# Reshaping a minibinder against a Nisaea DUF1045 protein

The target is a DUF1045 domain-containing protein from Nisaea. The site centres on a helix and the loop after it, where small residues leave backbone accessible amid several arginines and lysines.

Target sequence: MTSSLPSFPAPAPSADPESPRYAIYFAPDADTELHRFGSAWLGRDTISGEDLTQPNLDGFDVAAQKDLTATACGYGFHATLKPPFHLKAGTSVEELLDEAVHFSSTREAFEVALVPRDLSGFIAFMQKESKAAMRELAADCVRQFDPFRALPGEAELEKRRAAGLSSQQELMLQRWGYPYVMNEFRFHMTLSKRIKDDAERAALMREVQKHGADAIAAPVSIDAISVFCQENRKAPFLRLEHFPFGG

Starting minibinder, 65 residues: MPRTYDDLTPEEQRRLDRSREYIRKYYGMSLEEFLERYENGEVKNPDPDFDPNPLLMFYEAVMGR

This is the structural model for those sequences.
Amino acid sequence: MTSSLPSFPAPAPSADPESPRYAIYFAPDADTELHRFGSAWLGRDTISGEDLTQPNLDGFDVAAQKDLTATACGYGFHATLKPPFHLKAGTSVEELLDEAVHFSSTREAFEVALVPRDLSGFIAFMQKESKAAMRELAADCVRQFDPFRALPGEAELEKRRAAGLSSQQELMLQRWGYPYVMNEFRFHMTLSKRIKDDAERAALMREVQKHGADAIAAPVSIDAISVFCQENRKAPFLRLEHFPFGG
Amino acid sequence: MPRTYDDLTPEEQRRLDRSREYIRKYYGMSLEEFLERYENGEVKNPDPDFDPNPLLMFYEAVMGR
């Protein structure tokens, strides 16, 4: 493992916080029930950028539903493999996409069963049984795409540290620019914001189970990565390109 | 059972101190007031790159809230 921890060479410049951000996500193929469900549920198609009509939910009016899904809508329906980053000076999006082709060309697909779960008050699809292949995929994305990541500025570090990071999470932040990677990684596809009220959360869980049943009825193939782009801090993330595994 | 600051380990105290300092600096209030307002939907114009939920979960875990 090549260390990205500080050394005595001159530090690389911090990225412009207004520059685009890129992320490496798992996102389902457009022609799958999982993509159709997740896109409609959050109210946006990350491929086209179009707003979508959300399903009617029993016990939730339109405004409540939009509020519950708004933050996730900004990211789009996805699972994070490498969290959003600004490009390092001297690299380009074309080089990033070329690396994504290379990364994907020898990887083998695998399957996971997804179930809706309560993840500390958020409702998300998670693996029914955790698979080592998923953790390895995420770790490899973090490592292989790290050369494209600009170092965070002091303000961003201060902000991330404010989340109450453990010593291990602090180490991950310093090494990889994000605290919840490697051994701290947890696969999830977010469907709501945090819901404090137990009854409301249970009601939304029932609606997720009802509307999402067909989308997760069969095992889901993890057979590609996608590069997503957020043009600026106020923009949503969009799927820039999808990279099927060759292997 | 709620815990006090003095019940925390030194590592937990350091982690919490960083959170308190950040919230005081950028939001002008105590951590407890910030988290209460956040849960009630009363925090306006949040930084889109600052997600208070991990901090809330950390606080609840260490303080027994």

The binder's first helix runs along target residues Glu158 to Glu170, a binder loop meets target Lys159, Arg21 and Arg233, and the third helix reaches target Phe122 and Arg194. Every structure, gain and loss described here is computed rather than measured. Each candidate is compared with the parent sequence, meaning the best design up to that point.

## 1. Asp49Glu/Phe58Glu/Glu60Gln

This combination is predicted to be harmful. Binder Glu49 keeps the salt bridges to target Arg21 and Arg233 and trades contact with target Lys159 for a hydrogen bond to Tyr75. However, neutral Gln60 gives up the bridge to target Arg194, and Glu58 only grazes target Gly164, where phenylalanine rested. Either loss could matter.

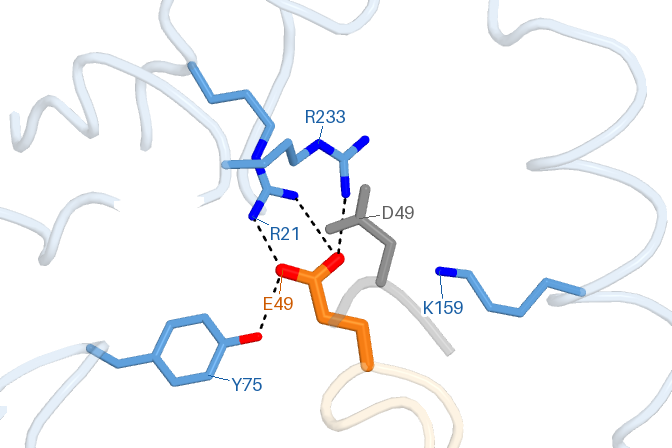
Asp49Glu, with the old side chain in gray, the new one in orange, and target Arg21, Tyr75, Lys159 and Arg233 in blue. Here and below, any dashes link polar atoms that lie close in one sampled model; the text counts only contacts that most of the models share.

## 2. Phe50Arg/Leu55Gly/Glu60Lys

By the model, this candidate is far less likely to bind, and it cannot be placed reliably. In the parent sequence, these positions meet target Lys159, Ala163 and Arg194, respectively. Positive charges facing basic residues probably repel, while glycine removes a packing side chain and may loosen the helix.

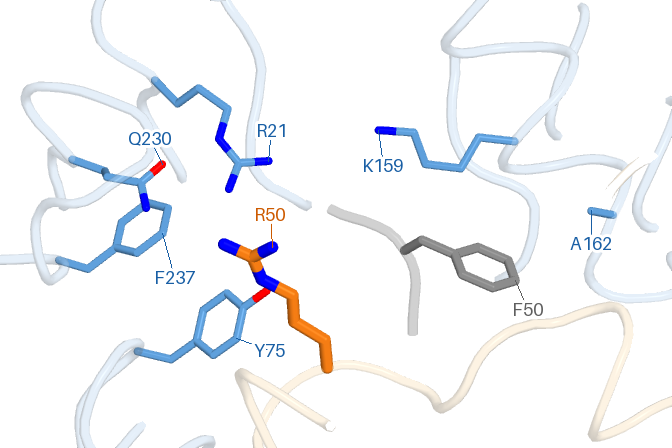
Phe50Arg overlaid on the parent's pose, near target Arg21, Tyr75, Lys159 and Ala162.

## 3. Glu39Tyr/Asn53Ser

The pair is predicted to be harmful. Tyrosine cannot keep binder Glu39's salt bridge to target Lys196. Serine hydrogen-bonds to target Arg194 but loses asparagine's packing against that residue and target Phe122. Binder Glu60 also loses its bridge to Arg194, so poorer charge pairing is a plausible cause.

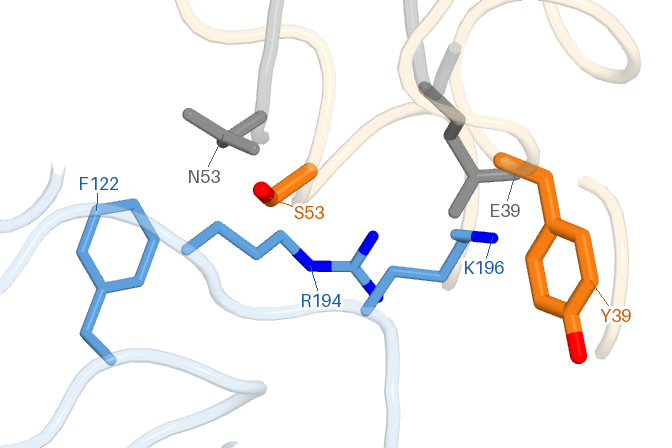
Asn53Ser and Glu39Tyr with target Phe122, Arg194 and Lys196.

## 4. Ser19Met/Tyr22Asn

Binding becomes much less likely in the model, with no dependable arrangement of the complex. Binder Ser19 normally hydrogen-bonds to the backbone of target Ala162, while Tyr22 lies across target Glu158, Lys159 and Ala162. Methionine may be too bulky for that close approach, and asparagine lacks the ring's broad surface.

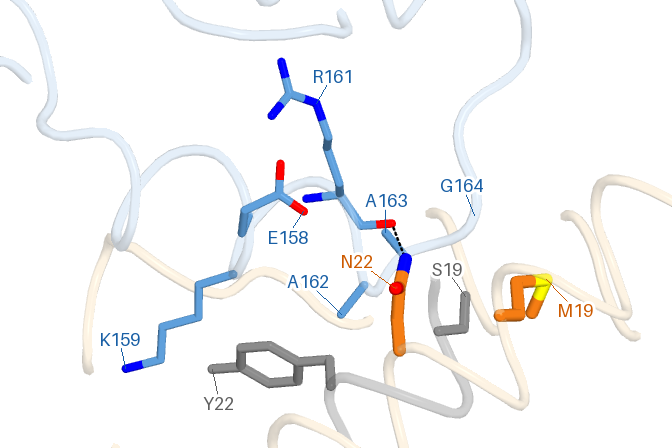
Tyr22Asn and Ser19Met beside target Glu158, Lys159 and Arg161 through Gly164.

## 5. Arg14Ser/Arg15Leu/Phe58Asn

These mutations are predicted to be very harmful, and the binder's position becomes uncertain. In the parent sequence, Arg14 only brushes the target and Phe58 rests on target Gly164, while Arg15 hydrogen-bonds to the backbone of target Gly164 and Leu165. A leucine side chain cannot make such bonds, though the individual effects cannot be separated here.

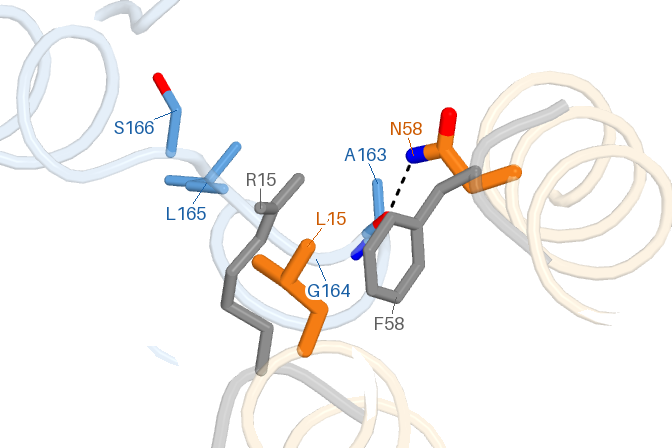
Arg15Leu and Phe58Asn with target Ala163 through Ser166.

## 6. Asn53Asp/Pro54Arg

The pair is predicted to be helpful, and both mutations enter the parent sequence. Binder Arg54 settles against target Tyr180, which proline hardly reached. Asp53 preserves the packing against target Phe122 and Arg194, and binder Met57 now touches that arginine too. The gain may come from arginine's reach, from an acid beside a basic residue, or both.

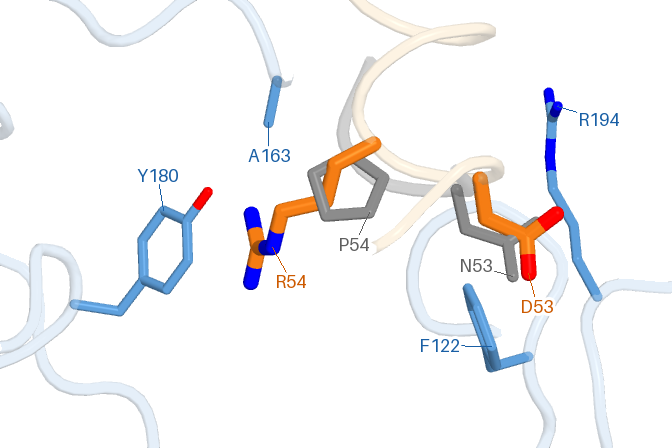
Asn53Asp and Pro54Arg with target Phe122, Ala163, Tyr180 and Arg194.

## 7. Asp49Tyr/Phe50Val

The model makes this candidate less likely to bind. Binder Tyr49 contacts target Glu156, Lys159 and Arg160, with a main-chain hydrogen bond to the last, and Val50 still touches target Lys159. But aspartate's salt bridges to target Arg21 and Lys159 disappear, suggesting that added packing does not repay the lost charge pairing and smaller neighbour.

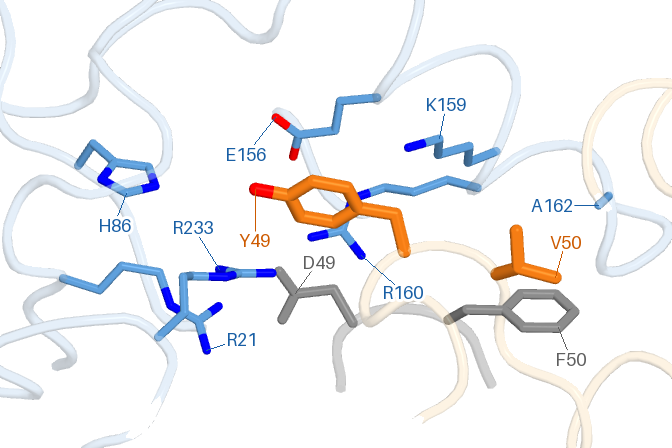
Asp49Tyr and Phe50Val among target Arg21, Glu156, Lys159 and Arg160.

## 8. Leu16Ile/Arg18His/Phe58Asn

By the model, this candidate is more likely to bind, so it becomes the parent sequence. Binder His18 stays against target Arg161 without arginine's like-charge encounter. Asn58 replaces ring packing with hydrogen bonds to the backbone of target Ala163 and Gly164. Either could explain the gain, whereas binder position 16 makes no lasting target contact before or after.

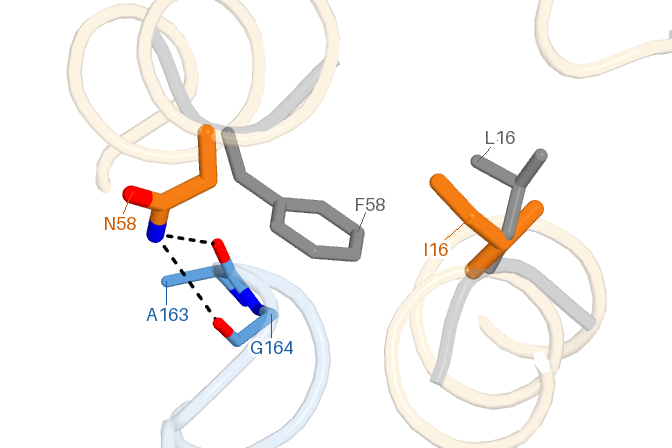
Phe58Asn and Leu16Ile, shown with target Ala163 and Gly164.

## 9. Arg14Ser/Arg15Tyr

The predicted effect is very harmful. Binder Tyr15 hydrogen-bonds to the backbone of target Leu165 but loses arginine's hold on target Gly164 and Ser166. Ser14 drops the light contacts of Arg14, and binder Glu11 lets go of target Ser167. As in candidate 5, replacing both arginines seems to undermine recognition of this loop.

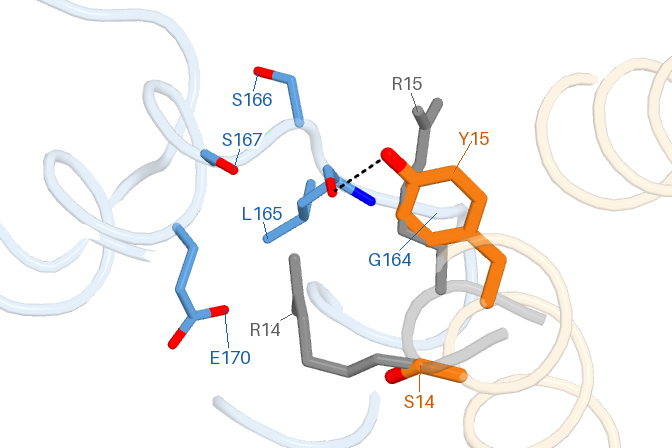
Arg15Tyr and Arg14Ser with target Gly164 through Ser167 and Glu170.

## 10. Asn58Phe/Glu60Arg

This candidate comes out less likely to bind in the model. Restoring phenylalanine exchanges hydrogen bonds to the target backbone for simple contact with target Gly164. Binder Arg60 loses glutamate's salt bridge to target Arg194 and finds no replacement partner, as might be expected near another positive charge.

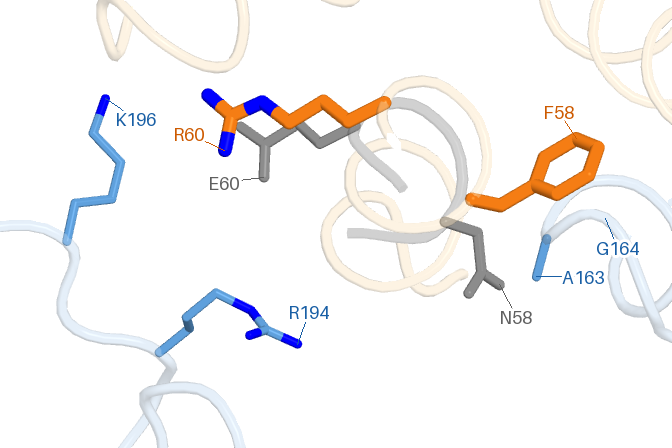
Asn58Phe and Glu60Arg with target Ala163, Gly164, Arg194 and Lys196.

## 11. Asp47Val/Asn58Tyr

Together these are predicted to be strongly harmful. Binder Asp47 bridges target Lys159 and Arg233, whereas valine merely skims the lysine. Tyr58 leans on target Gly164 without asparagine's hydrogen bonds. Removing polar anchors from separate parts of the interface may explain the size of the drop.

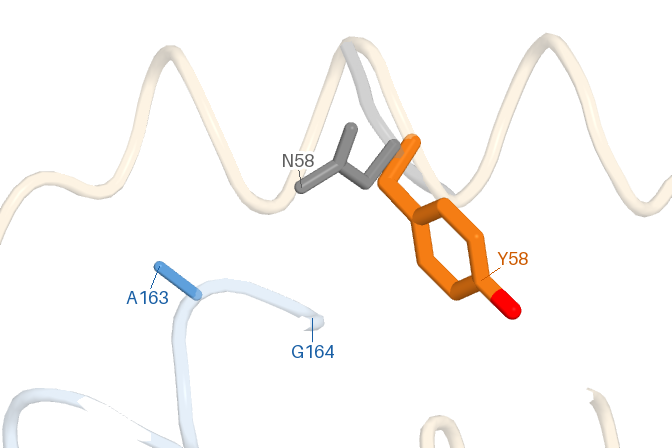
Asn58Tyr beside target Ala163 and Gly164.

## 12. His18Met/Asp53Trp

The modelled likelihood of binding falls. Binder Met18 touches target Arg161 as histidine does, but Trp53 leaves target Arg194 to lie against target Ser120 and Phe122. Binder Arg54, Met57 and Asn58 all lose contacts too, which suggests that the bulky ring disturbs the seating of the third helix.

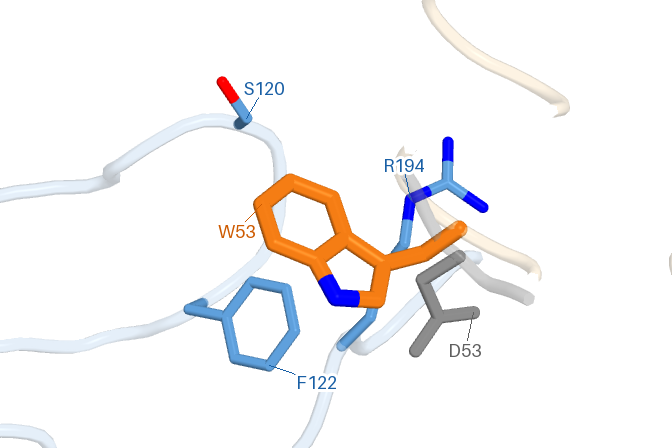
Asp53Trp with target Ser120, Phe122 and Arg194.

## 13. Asp7Glu/Glu11Asp

These mutations are predicted to be helpful and are carried forward. Binder position 7 has no persistent target contact either way. The shorter Asp11 still hydrogen-bonds to target Ser167, though no longer to its backbone. Binder Asp53 also loses contact with target Phe122, and Asn58 its bond to target Gly164. The contacts do not explain this improvement.

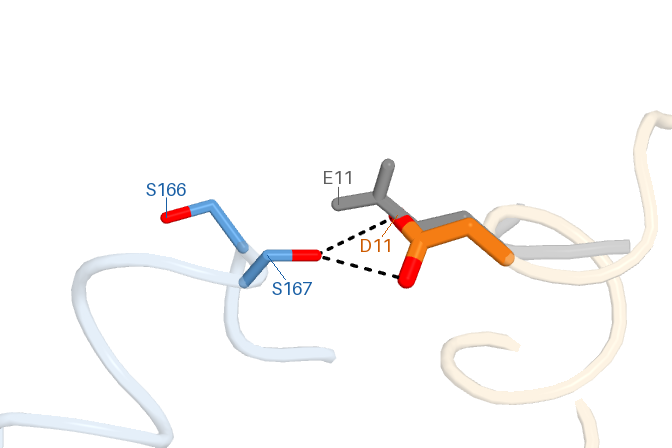
Glu11Asp beside target Ser166 and Ser167.

## 14. His18Thr/Arg54Met/Leu56Asp

The model finds this candidate far less likely to bind and gives no trustworthy complex. Methionine cannot reproduce the hydrogen bond that binder Arg54 now makes to target Tyr180, and threonine may cover target Arg161 poorly. Binder Leu56 has little target contact, so aspartate there might instead destabilize the helix.

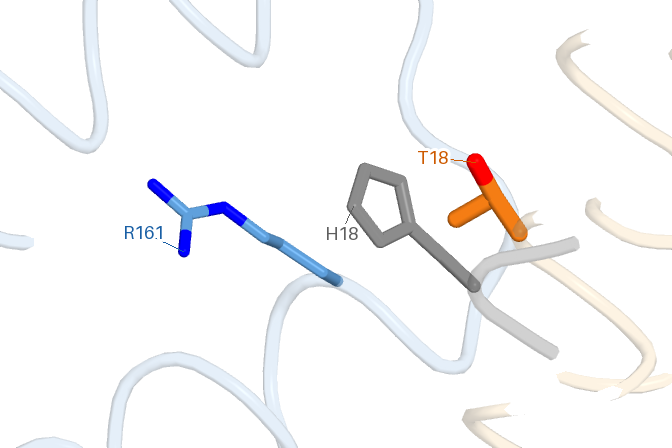
His18Thr superimposed on the parent's pose, with target Arg161.

## 15. Tyr26Arg/Glu39Gly

This pair is predicted to do substantial harm. Binder Tyr26 hydrogen-bonds to target Glu158, and arginine forms no stable substitute despite its complementary charge. Binder Glu39 only grazes target Lys196 in this parent, so glycine may act by weakening the second helix. The binder loop also shifts its contacts, losing bridges to target Arg21 and Arg233.

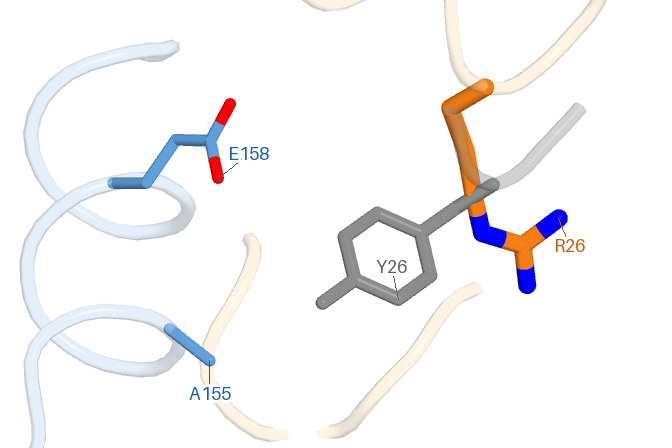
Tyr26Arg with target Ala155 and Glu158.

## 16. Tyr22Phe/Pro48Tyr/Arg54Gln

Binding is less likely, according to the model. Binder Phe22 retains tyrosine's packing, and Tyr48 adds contact with target Arg21 and Arg233. Yet binder Asp49 loses its bridge to target Arg21 and sits near the like-charged target Glu156, while Gln54 touches target Tyr180 without hydrogen-bonding. The polar losses appear to outweigh the added surface.

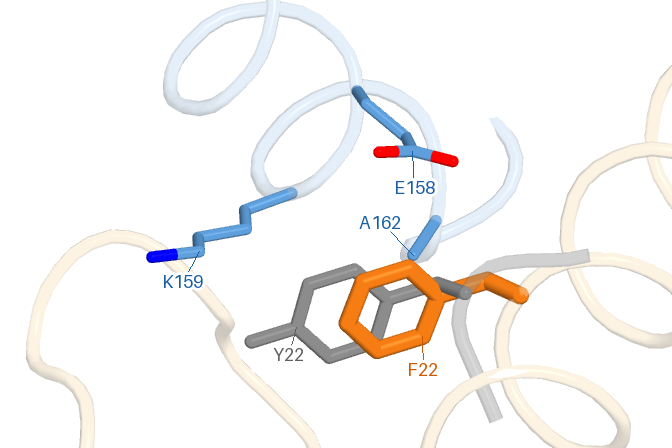
Tyr22Phe with target Glu158, Lys159 and Ala162.

## 17. Arg15Glu/Asp49Leu

The combination is predicted to be very harmful, leaving the binding geometry unresolved. Glutamate cannot donate binder Arg15's hydrogen bond to the backbone of target Gly164. Leucine can neither pair with target Arg21 nor hydrogen-bond to target Tyr75 as Asp49 does. Either mutation could be responsible.

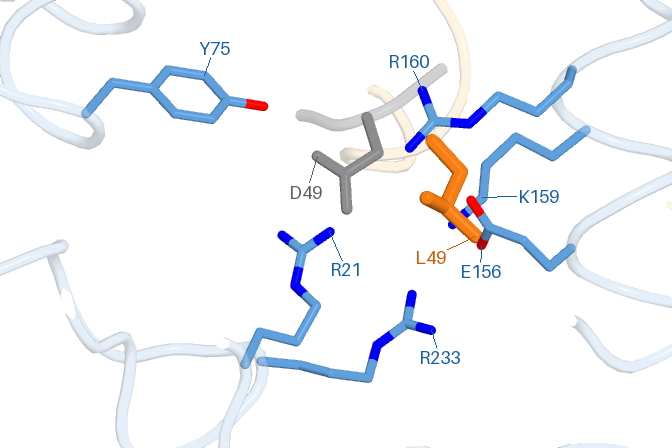
Asp49Leu placed on the parent's pose, near target Arg21, Tyr75, Lys159 and Arg233.

## What this target wants from a binder

The best design is candidate 13, which carries Asp7Glu/Glu11Asp/Leu16Ile/Arg18His/Asn53Asp/Pro54Arg/Phe58Asn. By the model, it is far more likely to bind than the start, and its interface is confidently predicted.

Final sequence: MPRTYDELTPDEQRRIDHSREYIRKYYGMSLEEFLERYENGEVKNPDPDFDPDRLLMNYEAVMGR

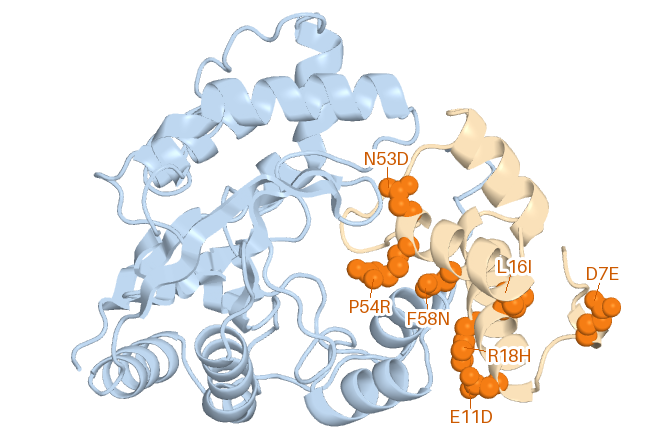
The final complex, with the target in pale blue, the binder in pale orange and side chains that differ from the start as orange spheres.

The predictions favor hydrogen bonds to the target backbone from Ala162 to Leu165, supplied by binder Arg14, Arg15, Ser19 and Asn58, with Asp11 reaching target Ser167. Along the target helix, the favored design keeps aromatic rings at binder positions 22 and 50, hydrophobic Leu55, and Lys25 and Tyr26 as partners for target Glu158. Binder His18 offers target Arg161 a largely neutral neighbour.

The target's basic residues appear to prefer acids: binder Asp47 and Asp49 facing target Arg21, Lys159 and Arg233, and binder Asp53 near target Arg194. At binder position 54, the predictions favor a long hydrogen-bond donor such as arginine that reaches target Tyr180.

They disfavor positive charge at binder position 60, aromatic rings at 53 or 58, glycine in the helices, and trading polar anchors for hydrophobic bulk. Because every candidate changes several residues, these preferences are inferences from combinations: Phe58Asn appears in both a large predicted loss and a predicted gain.